The starting design is a nanobody against an LprI-like lysozyme inhibitor N-terminal domain protein from Pseudomonadota. In the model, all three CDRs sit against a largely helical surface.

Target sequence: MTKLFALVPPLVLLTLSAADPARAASFACDKAGTPDETAICAHLPLNDMDVEMATRFAILKDVLPMGGQTKLRDDQETWLKERHACGADLACLRGLYETRLKVLRGVLAEFAKQGPQ

Starting nanobody: QVQLQESGGGLVQAGGSLRLSCAASERTFDIYDMGWFRQAPGREREFLAQISYNGRKTYYAESVKDRTTISRDNAKNTVYLEMNNLNADDTGIYFCAAKLPFQPNREEDYLYWGQGTQVTVSS

Numbering is sequential along each chain, with no antibody scheme. All structures, and all verdicts on whether a mutation helps, hurts or preserves binding, come from computation rather than measurement.

In CDR1, R27's backbone hydrogen-bonds to target K102, D30 forms a salt bridge with that lysine, and I31 rests on target K102, V103 and G106. In CDR2, Y53 hydrogen-bonds to target D75 and R100, while R56 pairs with target E82. CDR3 sets F102 against target K71, L72, D75 and V107, with further contacts reaching target E110 and Q114.

Mutations are always in the nanobody, and each trial is compared with the current lead, initially this design.

Trial 1, F102P, gives a large predicted loss. The CDR3 phenyl ring lay against target L72, V107 and their neighbours, and without it no reliable pose emerges. Proline probably cannot fill that space, and it also constrains the backbone.

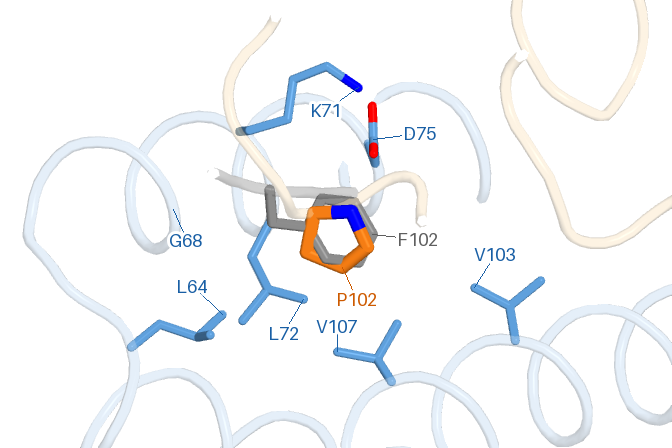
F102P near target K71, L72, D75 and V107, with the old side chain gray, the new one orange and target residues blue. Dashes in these pictures mark polar contacts in a single prediction; the description keeps to bonds found in a majority of the models.

Trial 2 is D30T+L111Y, and predicted affinity is lower. Threonine removes the charge that paired with target K102, while tyrosine enlarges the CDR3 residue lying on target Q114. The placement becomes uncertain, and either mutation could be responsible.

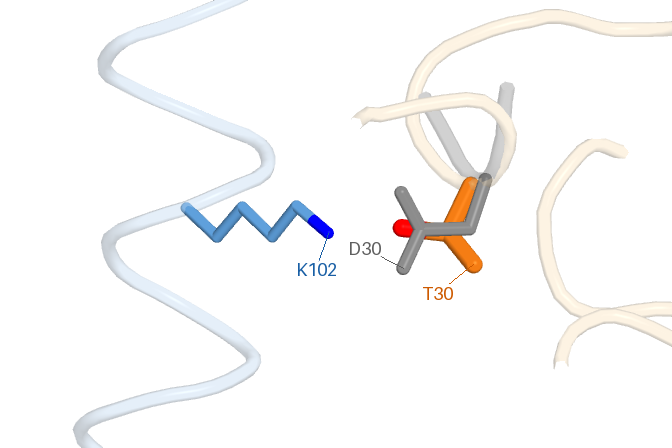
D30T beside target K102, with the variant overlaid on the earlier pose.

In trial 3, I31Y is predicted to be very damaging. Isoleucine fitted against the target helix at V103 and G106, whereas the tyrosine variant has no dependable pose. Glycine lets a partner come close to the helix, so a ring may be too bulky here.

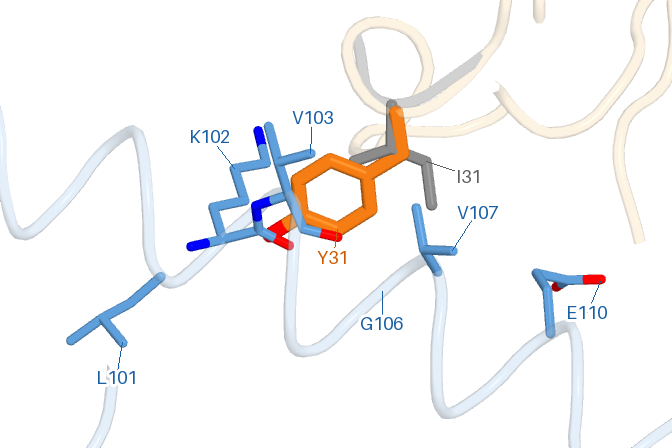
I31Y overlaid on the earlier pose, near target K102, V103 and G106.

With L100G+F102W in trial 4, predicted affinity is about unchanged. The pose shifts, however. Glycine gives up the leucine's contact with target E110, and tryptophan lies on target L64, E110, F111 and Q114, away from the phenylalanine's site. Nanobody D33 gains a salt bridge to target K71, but Y53 loses its hydrogen bonds. New contacts seem to offset lost ones, and the starting design remains the current lead.

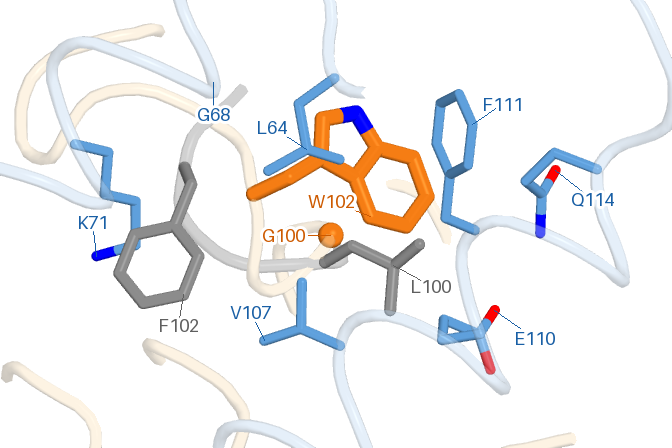
L100G+F102W with target L64, K71, V107, E110, F111 and Q114.

Trial 5 tries F102L, for a steep predicted loss. The variant has no convincing pose, although leucine is also hydrophobic. The site around target L72 and V107 seems to need the size or flat face of a ring.

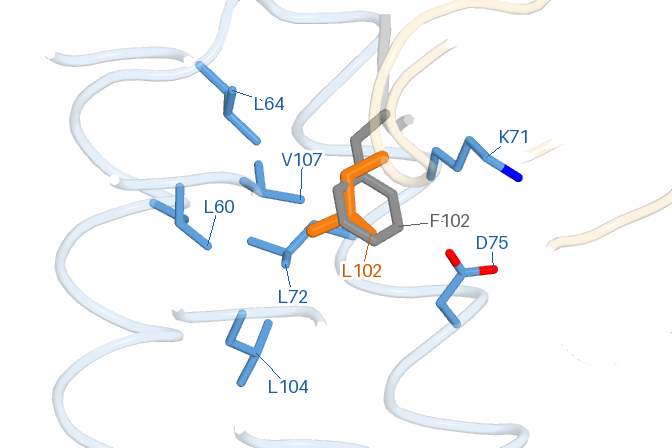
F102L among target L60, K71, L72, D75 and V107.

For I31H, trial 6, predicted affinity is much lower. The fit against target V103 and G106 gives way to an uncertain placement. Like tyrosine, histidine puts a polar ring where a compact aliphatic group sat.

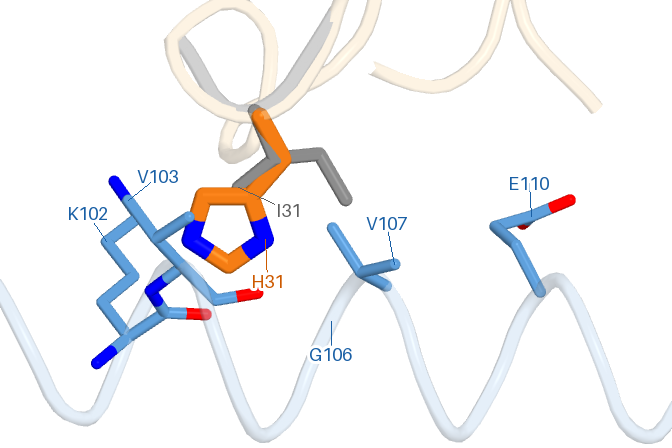
I31H near target K102, V103 and G106, superimposed on the earlier pose.

F102N, in trial 7, is predicted to be severely damaging, with no trustworthy pose. A small polar amide is presumably a poor substitute for a ring against target L72 and V107.

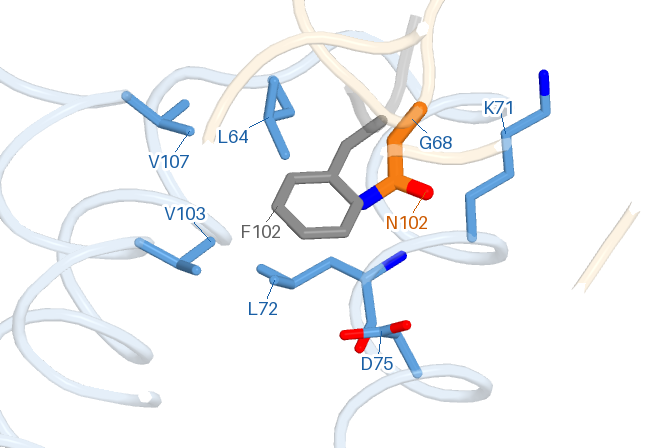
F102N overlaid on the earlier pose, near target K71, L72, D75 and V107.

Trial 8, N105L, brings a predicted loss. This CDR3 asparagine only grazed target K71, yet the leucine variant cannot be placed reliably. So slight a contact explains little, though leucine offers nothing to a lysine's charge.

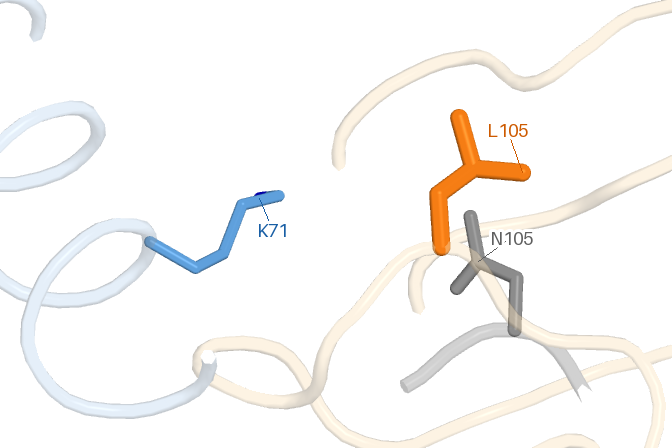
N105L beside target K71.

Trial 9 combines N105D+L111D, and predicted affinity is far lower. Acidic groups replace the residues near target K71 and Q114, and no clear pose results. This pair alone cannot show which mutation does the harm.

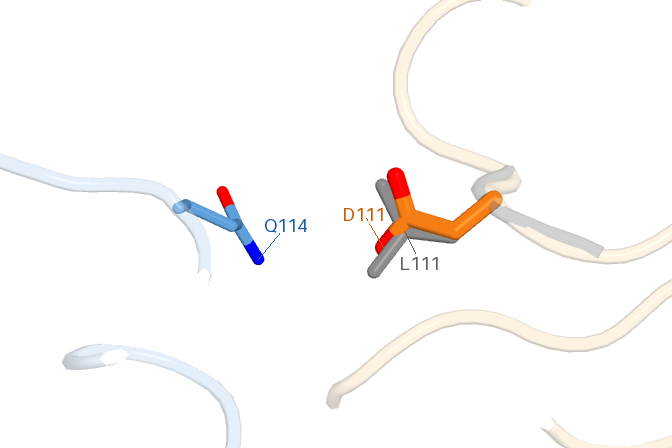
L111D beside target Q114, with the variant overlaid on the earlier pose.

Trial 10 takes N105D alone and gives a large predicted gain. The glancing contact with target K71 becomes a salt bridge. Aspartate is nearly the same shape as asparagine, so charge is the likely cause, and the previous loss now points to L111D. This variant becomes the current lead.

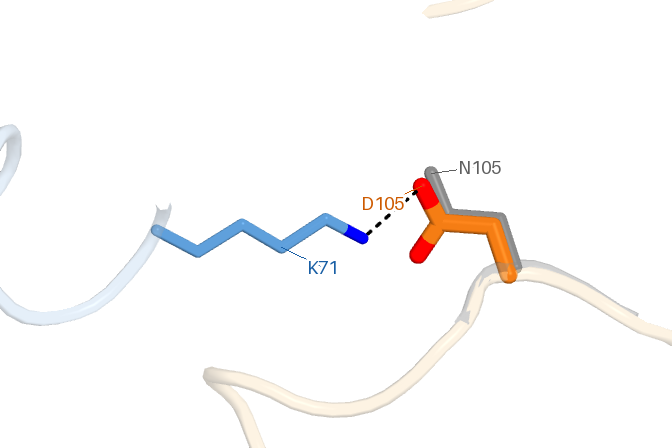
N105D beside target K71.

In trial 11, Y53K+R56A produces a heavy predicted loss and no settled pose. The tyrosine hydrogen-bonded to target D75 and R100 and lay on target D75 and V103, while the arginine paired with target E82. Both CDR2 side chains are replaced, and lysine may also be repelled by target R100, so the blame cannot be divided.

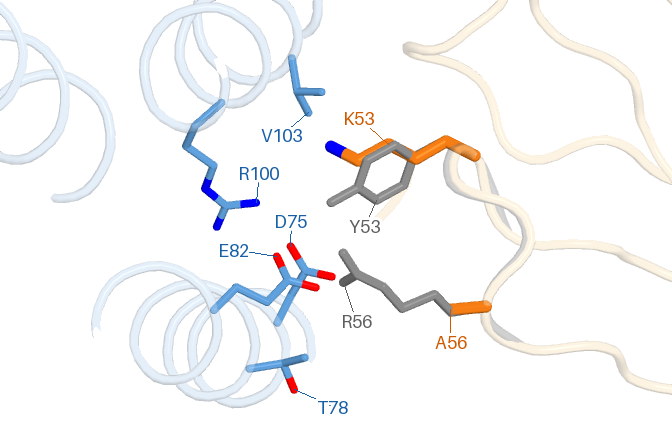
Y53K+R56A superimposed on the earlier pose, near target D75, E82, R100 and V103.

I31W+Y53N, trial 12, is predicted to be highly damaging. Tryptophan may crowd target V103 and G106, and asparagine is probably too short to link target D75 and R100 as tyrosine did. The pose is uncertain, and either change could account for that.

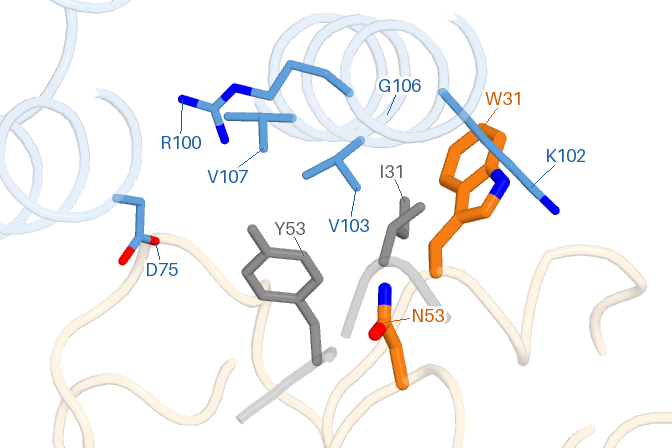
I31W+Y53N with target D75, R100, V103 and G106.

Trial 13, P101A, is predicted to be advantageous. Alanine only brushes target V107, where the CDR3 proline sat firmly, but the surroundings rearrange. Nanobody I31 now reaches target V107, and nanobody P104 settles on target P65 and G67. Meanwhile, target K71 loses its packing with nanobody F102 and its hydrogen bond to the backbone of nanobody Q103. Removing the proline ring may let the loop seat better. The current lead now carries P101A+N105D.

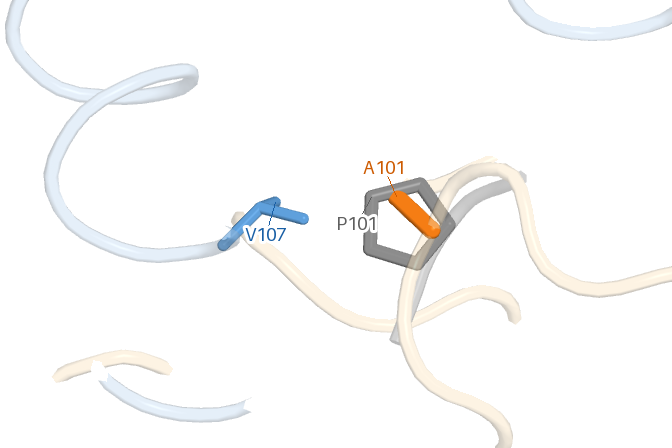
P101A beside target V107.

With A101Q+D105N in trial 14, predicted affinity is sharply lower, and no reliable pose is found. D105N removes the charge that paired with target K71, likely undoing the earlier gain. Glutamine may also be too long or polar beside target V107, but its effect is not isolated.

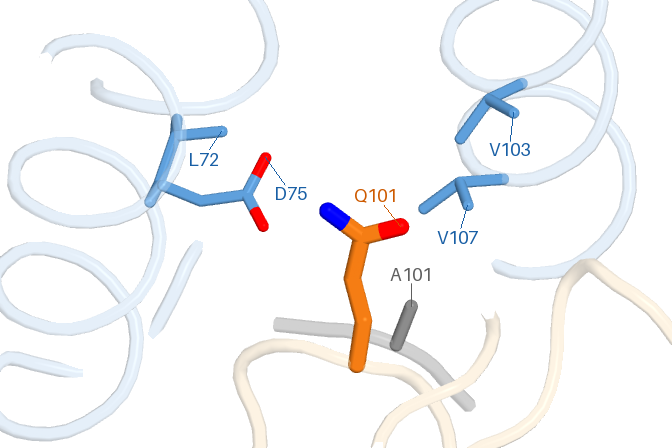
A101Q overlaid on the earlier pose, near target L72, D75, V103 and V107.

Trial 15 tests L111D by itself, giving a large predicted loss. Leucine made only light contact with target Q114 in the current lead, and aspartate actually forms a hydrogen bond to it, so the contacts do not explain the result. Desolvating a charge or disturbing CDR3 could be costly, which would also fit trial 9.

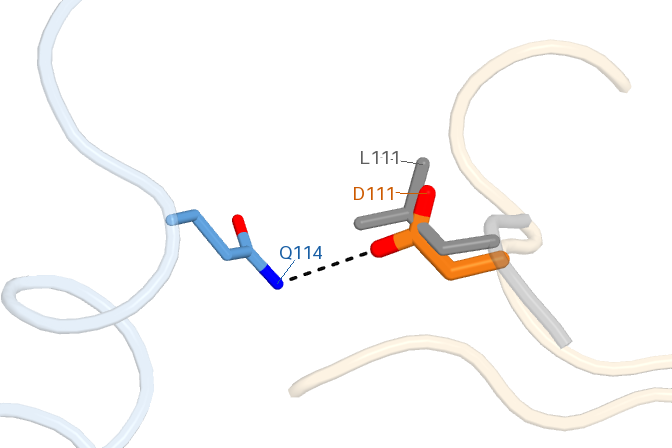
L111D beside target Q114.

For trial 16, D30E+Q103M, predicted affinity is higher. Glutamate loses the salt bridge to target K102 and only skims target K102 and V103. In CDR3, glutamine's faint contacts give way to methionine packed on target P65 and F111. That nonpolar fit is a plausible source of the gain, though neither mutation is tested alone. Both join the current lead.

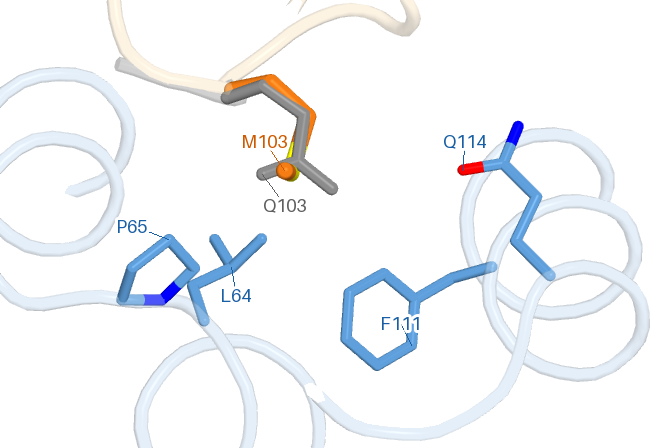
Q103M with target L64, P65, F111 and Q114.

Trial 17 pairs R56F+P104E, for a predicted loss. Phenylalanine cannot keep the salt bridge to target E82. Glutamate touches target G67 and hydrogen-bonds to its backbone, but lacks proline's packing on target P65 and G68. Nanobody I31, M103 and D105 also lose some packing. Either the missing charge pair or a looser CDR3 could explain the drop.

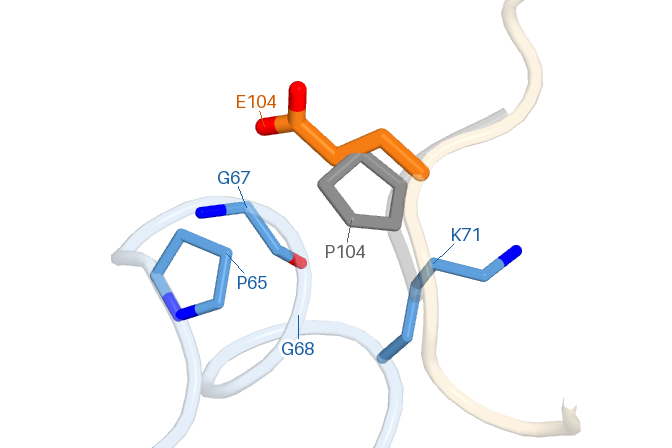
P104E near target P65, G67, G68 and K71.

L111I, in trial 18, is predicted to be tolerated. Isoleucine rests on target Q114 as leucine did, although nanobody I31 loses contact with target E110. The two aliphatic residues appear interchangeable here, and the current lead keeps leucine.

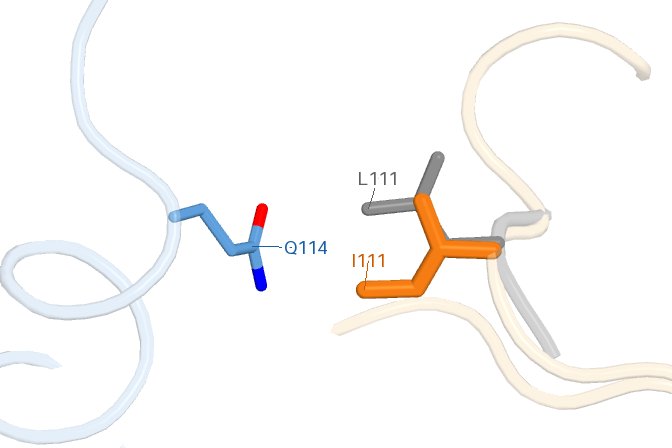
L111I beside target Q114.

In trial 19, R56K leaves predicted affinity essentially level. Lysine preserves the salt bridge to target E82, suggesting that either positive side chain serves. The current lead keeps arginine.

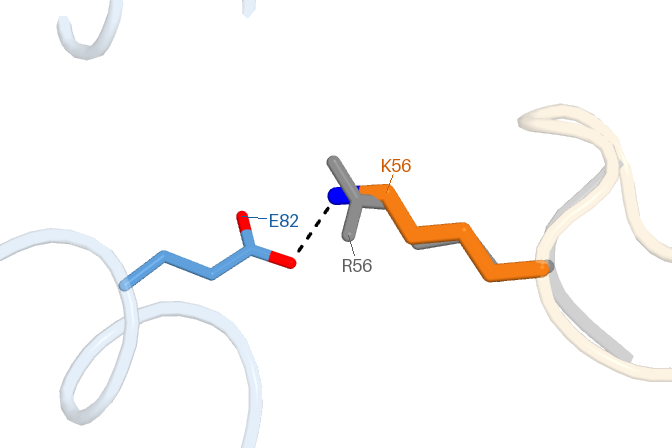
R56K beside target E82.

The best design overall is the one from trial 16, carrying D30E+P101A+Q103M+N105D. Its predicted affinity is far higher than the starting design's, and its interface is modelled with confidence.

Final nanobody: QVQLQESGGGLVQAGGSLRLSCAASERTFEIYDMGWFRQAPGREREFLAQISYNGRKTYYAESVKDRTTISRDNAKNTVYLEMNNLNADDTGIYFCAAKLAFMPDREEDYLYWGQGTQVTVSS

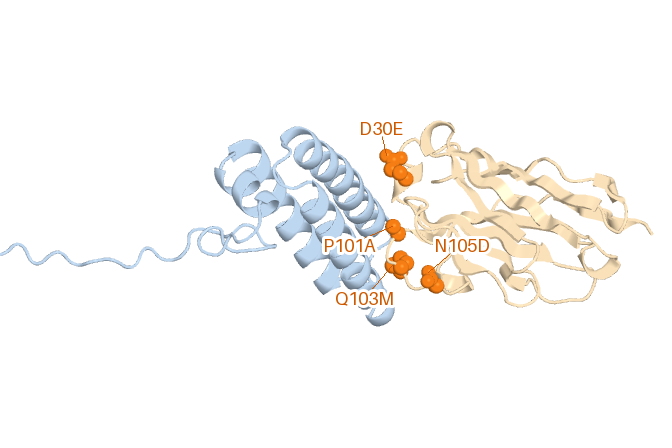
The final complex, with the target pale blue, the nanobody pale orange and side chains that differ from the start as orange spheres.

For this target, the predictions favor a nonpolar core bordered by well-matched polar contacts. In the core, they favor phenylalanine at nanobody position 102, against target L60, L72, V103 and V107, and compact isoleucine at 31, over target G106 and V107. In CDR3, they prefer alanine to proline at 101. The best model also has nanobody M103 on target P65 and F111, P104 on target P65, G67 and G68, and L100 on target V107, E110 and F111, though these positions are changed only in pairs.

Around the edge, the clearest predicted benefit is aspartate at nanobody 105, facing target K71. The models also support keeping Y53 between target D75 and R100, arginine or lysine at 56 opposite target E82, and leucine or isoleucine at 111 on target Q114. Nanobody Y112 retains its hydrogen bond to target E110, while the salt bridge from position 30 appears dispensable. Nanobody K99 sits near the like-charged target K71, an untested possible weakness.

The predictions argue against rings at nanobody 31, smaller nonaromatic residues at 102, leucine at 105 and aspartate at 111, even where that aspartate adds a hydrogen bond.